Student: The target is a bacterial protein containing a DNA polymerase beta domain, and the binder is a 67-residue minibinder.

Target: MNEFGLSNTVMTKLETVFRRHPEVESVQIYGSRAMGSYREGSDIDLVLKGDISIHQLSDIIDEIDELLLPYMFDISVYDHIENTGLLEHIHRVGKQFLPTEHTSSISANH

Starting binder: MSEFAEIFGSEEEYERRLDKALFFALLAAITLRQVIRKIARGEDRELIELKAQQLGAYLEKFEKAVQ

What is the site like?

Tutor: It combines a hydrophobic patch (Ile54, Leu57, Ile61), an acidic cluster (Asp43, Asp45, Asp74) and a polar loop from His80 to Asn83. The binder covers it with its second and third helices and their connecting loop. All structures and binding effects here are computed, not measured.

Student: What does D44E do in that connecting loop?

Tutor: Predicted affinity decreases. Binder Asp44 hydrogen-bonds to the side chain and backbone of target Ser32, whereas glutamate only grazes target Met35. The extra carbon probably carries the carboxylate past its partner.

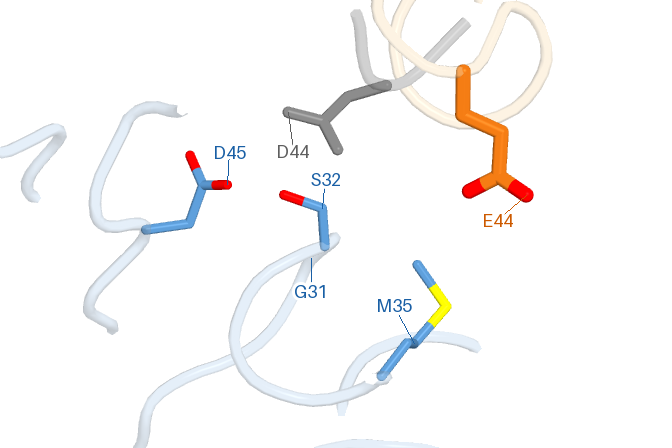
D44E near target Ser32, Met35 and Asp45, with the old side chain gray, the new one orange and target residues blue. Dashes in these pictures mark polar contacts in a single prediction; the text counts only contacts that most of the models share.

Student: And R37K, in helix 2?

Tutor: It gives a predicted loss. Lysine keeps arginine's salt bridge to target Asp43 and its contact with Met72, but the binder's loop loses contacts with target Ser42 and the Ser32 backbone. Arginine's broader tip may help seat this region.

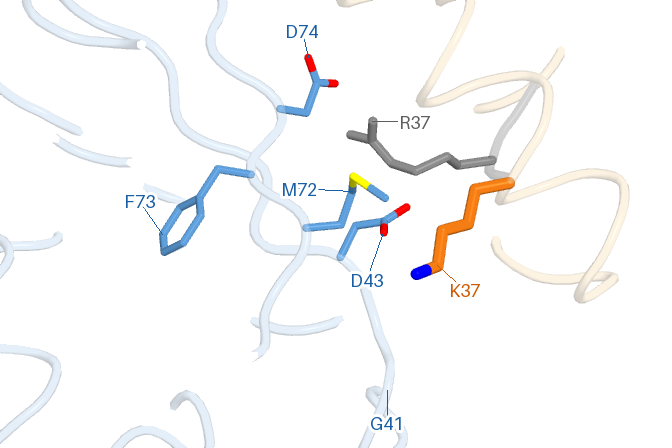
R37K beside target Asp43 and Met72.

Student: How about L26G/K38D, both in helix 2?

Tutor: The pair is predicted to be harmless. Glycine gives up most of Leu26's contact with the hydrophobic patch, and Asp38 replaces a salt bridge to target Asp45 with likely repulsion from the acidic cluster. Binder Leu27 and Ile30 gain contacts with the patch, which may compensate, but the contacts don't fully explain this tolerance. The starting design remains the running best.

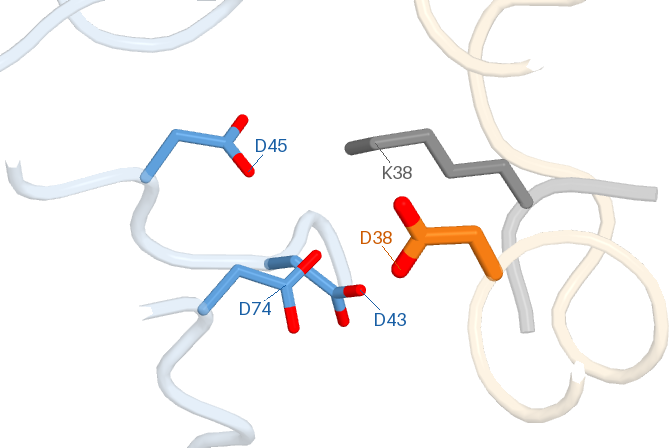
K38D among target Asp43, Asp45 and Asp74.

Student: What if the mutant is K38D/Q53R?

Tutor: That brings a large predicted loss. The bridge to target Asp45 goes again, and in helix 3, Arg53 loses glutamine's hydrogen bond to target Asn83. Since K38D was tolerated alongside L26G, suspicion falls on Arg53, though it isn't tested alone.

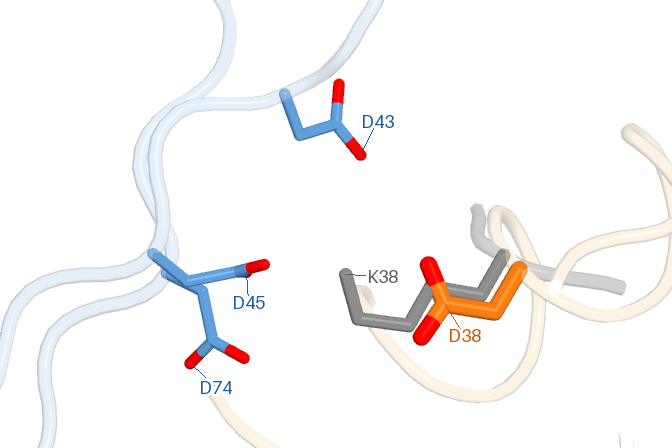
K38D with target Asp43, Asp45 and Asp74.

Student: What about Y58Q in helix 3?

Tutor: Predicted affinity is essentially unchanged. Tyrosine rests against target His80 and hydrogen-bonds to its backbone, while glutamine finds no lasting partner. Those contacts seem dispensable here, but the edit isn't kept.

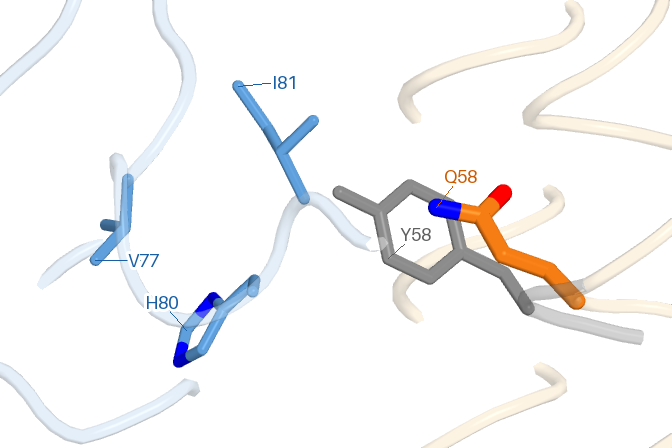
Y58Q near target Val77, His80 and Ile81.

Student: And L50M, on the same helix?

Tutor: It is predicted to be harmless, with no gain to carry forward. Methionine covers target Gly85 and Leu86 as leucine does, suggesting that either hydrophobic shape fits.

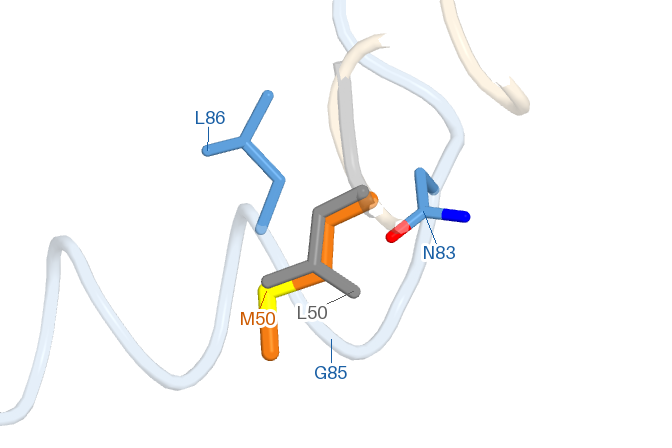
L50M beside target Gly85 and Leu86.

Student: How does D44K fare?

Tutor: Predicted affinity decreases sharply. Lysine removes a negative charge near target Asp45, but forfeits the hydrogen bonds to Ser32 and merely brushes Ser37. As with glutamate, losing the short hydrogen-bond acceptor seems to be the problem.

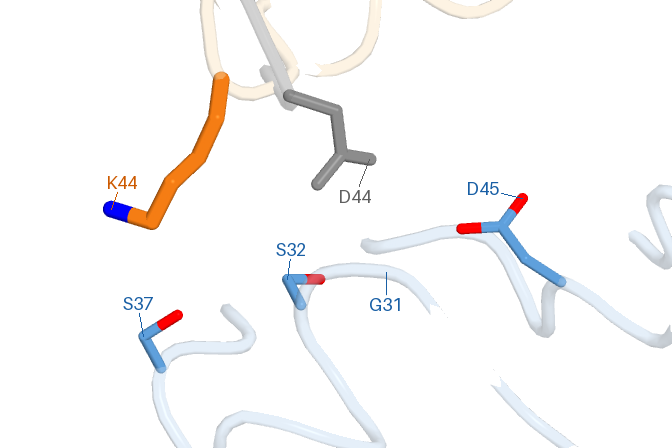
D44K near target Ser32, Ser37 and Asp45.

Student: What happens with K38R/Q54F?

Tutor: The predicted loss is large, and the binder can't be placed reliably. Originally, Lys38 pairs with target Asp45, and Gln54 in helix 3 hydrogen-bonds to the backbone of target Glu82 and Asn83. Phenylalanine cannot make those bonds, a plausible cause, though the edits aren't separated.

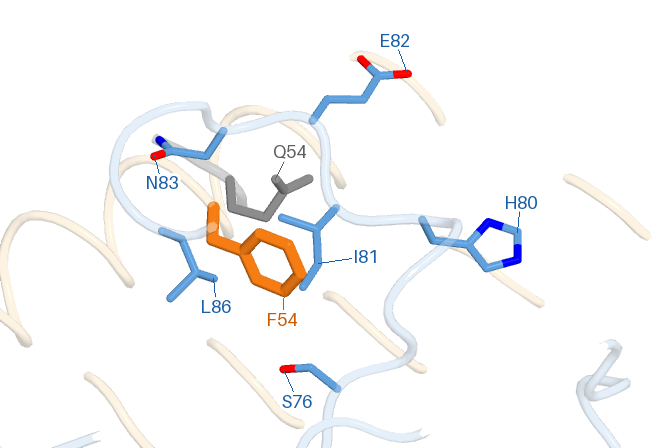
Q54F with target Ile81, Glu82, Asn83 and Leu86.

Student: And Q34K/E43A?

Tutor: This mutant is predicted to be very harmful. It removes the hydrogen bond from Gln34, in helix 2, to the target Ile75 backbone, and that from the binder's loop residue Glu43 to target Ser42. The resulting model is too uncertain to show which matters.

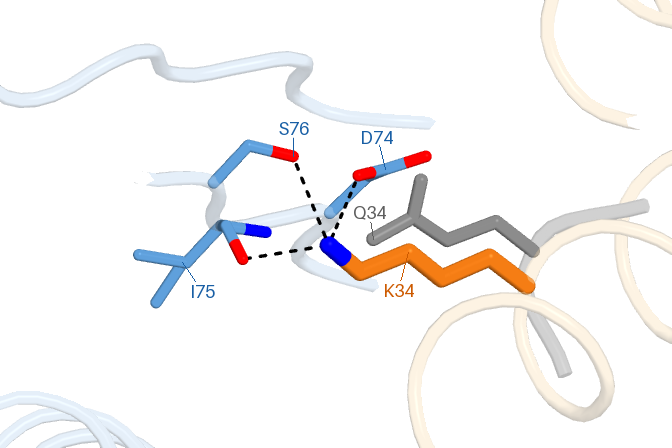
Q34K with target Asp74, Ile75 and Ser76.

Student: What does Q53Y do by itself?

Tutor: Predicted affinity decreases. Like arginine, tyrosine hardly reaches target Asn83, and the hydrogen bond disappears. Glutamine's amide appears better matched to the asparagine than these bulkier groups.

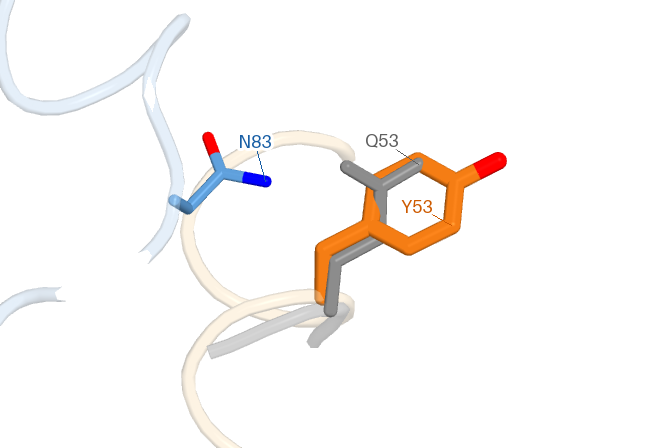
Q53Y near target Asn83.

Student: How about L27Y/R41Y, in helix 2?

Tutor: Together they cause a large predicted loss. Tyr27 keeps leucine's contacts with target Val77 and His80, adding Leu57 and a hydrogen bond to His80. However, Tyr41 loses arginine's hydrogen bond to the target Gly41 backbone, and binder Phe23 and Leu26 leave target Leu57. Either the lost bond or crowding by Tyr27 could be responsible.

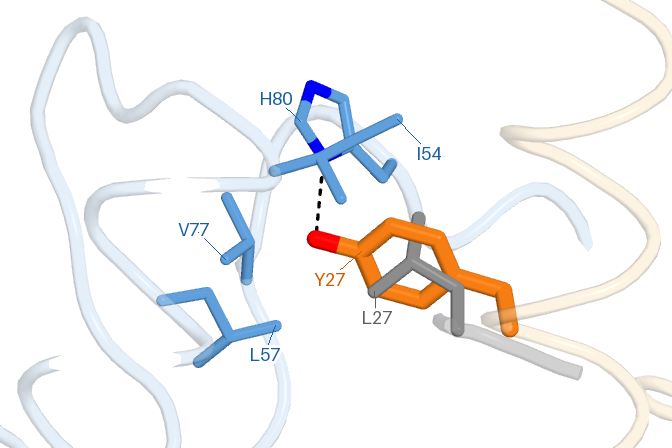
L27Y among target Leu57, Val77 and His80.

Student: And K51R/Q53F, in helix 3?

Tutor: Predicted affinity decreases steeply, leaving no trustworthy arrangement. Lys51 originally hydrogen-bonds to target Tyr30, and Gln53 to target Asn83. Phenylalanine can't supply the latter bond, consistent with the other replacements there, but arginine's share is unknown.

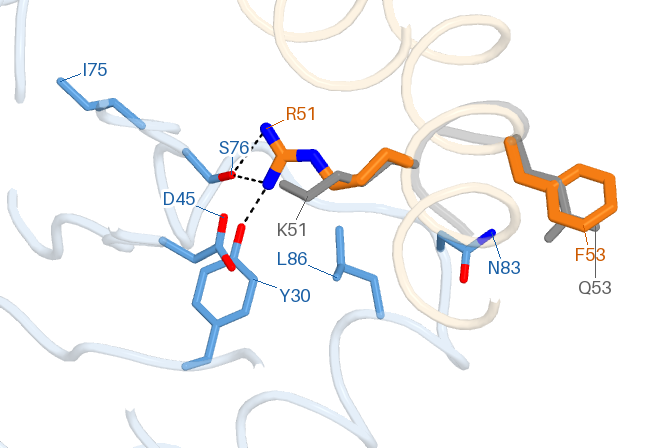
K51R/Q53F with target Tyr30, Ser76 and Asn83.

Student: What about Q34K alone?

Tutor: It gives a predicted gain and becomes the running best. Lysine trades the backbone bond to target Ile75 for salt bridges with Asp43 and Asp45, while staying against Asp74. Positive charge plausibly suits this cluster, although binder Lys38 loses its own bridge. The earlier Q34K/E43A result now points to E43A as damaging, at least alongside Lys34.

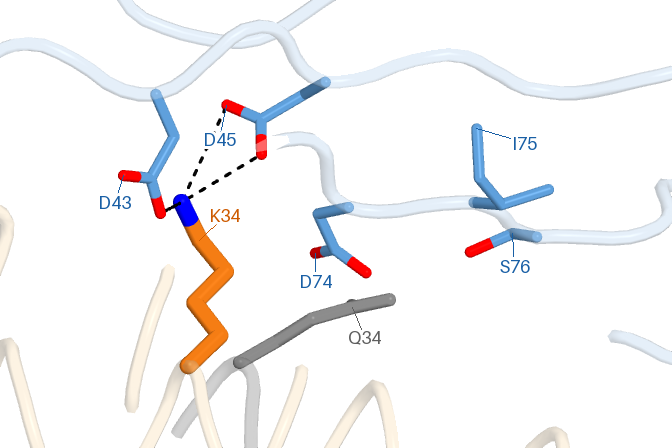
Q34K among target Asp43, Asp45 and Asp74.

Student: From there, what does K51A/A57H do in helix 3?

Tutor: It is predicted to be very harmful, and the binder's position becomes uncertain. In the running best, Lys51 hydrogen-bonds to target Tyr30 and Ser76 and pairs with Asp74, none of which alanine can do. Histidine also adds bulk where Ala57 skims target Glu82, so either edit could contribute.

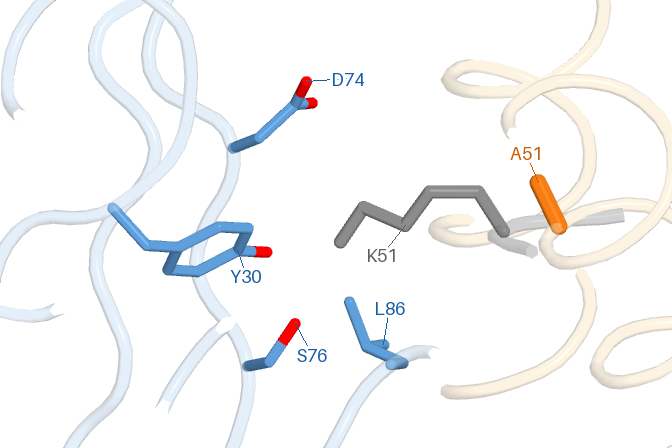
K51A with target Tyr30, Asp74 and Ser76.

Student: And K34M/K61H?

Tutor: This pair is predicted to be helpful, making it the running best. Met34 gives up lysine's salt bridges but lies against target Asp43, Met72, Phe73 and Asp74, while binder Lys38 regains Asp45. In helix 3, His61 swaps a salt bridge with target Glu82 for a hydrogen bond. Close fit may matter more than charge at position 34, but neither edit can take the credit alone.

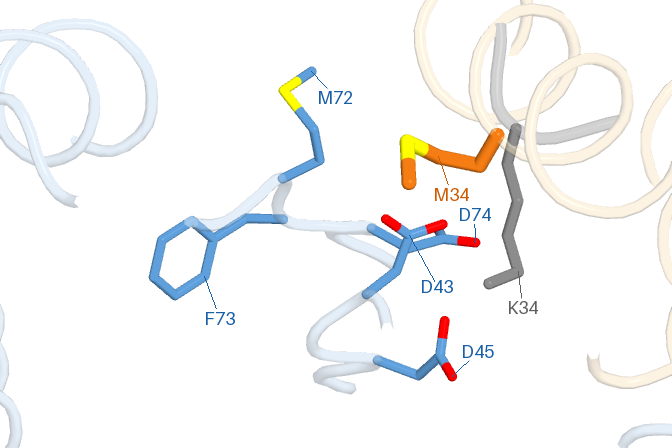
K34M among target Asp43, Met72, Phe73 and Asp74.

Student: With those kept, what about E43S?

Tutor: There is a predicted loss. Binder Glu43 forms a salt bridge with target Arg39 and a hydrogen bond with Ser42; serine instead bonds to target Asp43. As the alanine mutant also suggests, this loop position seems to need glutamate's reach and charge.

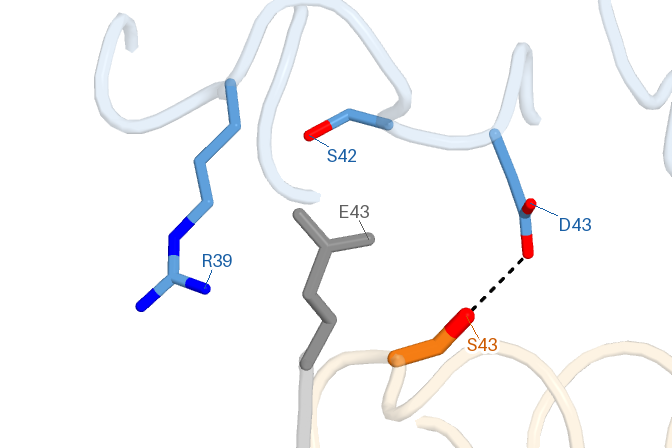
E43S near target Arg39, Ser42 and Asp43.

Student: How does D19T/G42W fare?

Tutor: Predicted affinity decreases. In helix 2, Thr19 loses aspartate's contact with target Ile54, and binder Leu22 and Phe23 shed contacts too. Trp42 finds no stable partner where glycine just reaches target Arg39. Replacing glycine might strain the binder's loop, but the edits' effects can't be separated.

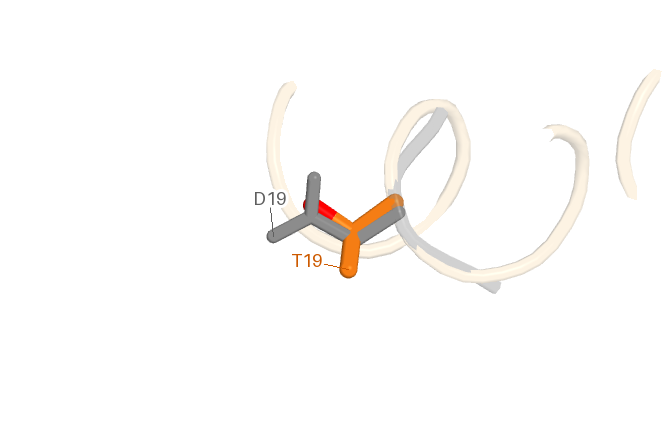
D19T, with the old binder laid onto the new pose and no target residue close enough to draw.

Student: And M34K/Y58Q?

Tutor: The predicted loss is large, with no dependable model of the complex. The edits remove Met34's fit around target Met72 and Phe73, and Tyr58's light contact with target Ser76, His80 and Ile81. Lys34 was helpful earlier and Gln58 harmless, both with Lys61 present. The contacts don't explain the difference, so an edit's effect may depend on the surrounding sequence.

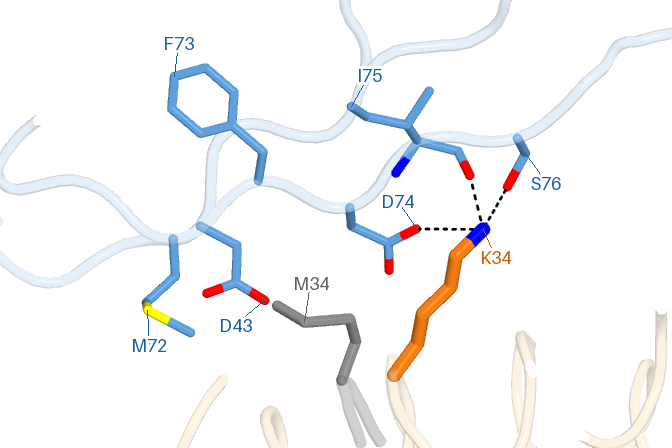
M34K with target Asp43, Met72, Phe73 and Asp74.

Student: Which design is best overall?

Tutor: The one carrying Q34M/K61H relative to the start, reached through Q34K. It shows a large predicted gain over the starting design, with a confidently modelled interface.

Final binder: MSEFAEIFGSEEEYERRLDKALFFALLAAITLRMVIRKIARGEDRELIELKAQQLGAYLEHFEKAVQ

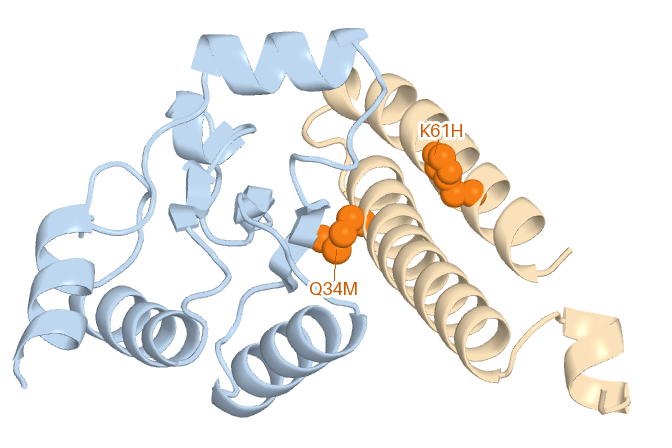
The whole final complex, with the target pale blue, the binder pale orange and side chains that differ from the start as orange spheres.

Student: So what does this target want from a binder?

Tutor: The predictions favor hydrophobic side chains over its hydrophobic patch, supplied by binder Phe23, Leu26, Leu27 and Ile30, though Leu26 proves dispensable in one mutant. Binder Leu47 covers target Tyr30 and His89, and position 50 takes leucine or methionine.

Around the acidic cluster, they favor binder Arg37 and Lys51, with Lys38 less critical. Position 34 does well with lysine, and best with methionine accompanied by His61, which meets target Glu82.

Elsewhere, they favor closely matched polar groups: binder Arg41 toward the target Gly41 backbone, Glu43 toward target Arg39 and Ser42, and Gln53 and Gln54 toward the loop around target Asn83. The support for Arg41, Lys51 and Gln54 comes from paired edits. Aspartate is preferred at binder position 44, although its early bonds to target Ser32 are absent from the final model.

They argue against lengthening Asp44, shortening Glu43, swapping Arg37 for lysine, putting bulky groups at binder positions 53 and 54, and assuming that edits tolerated separately will be tolerated together.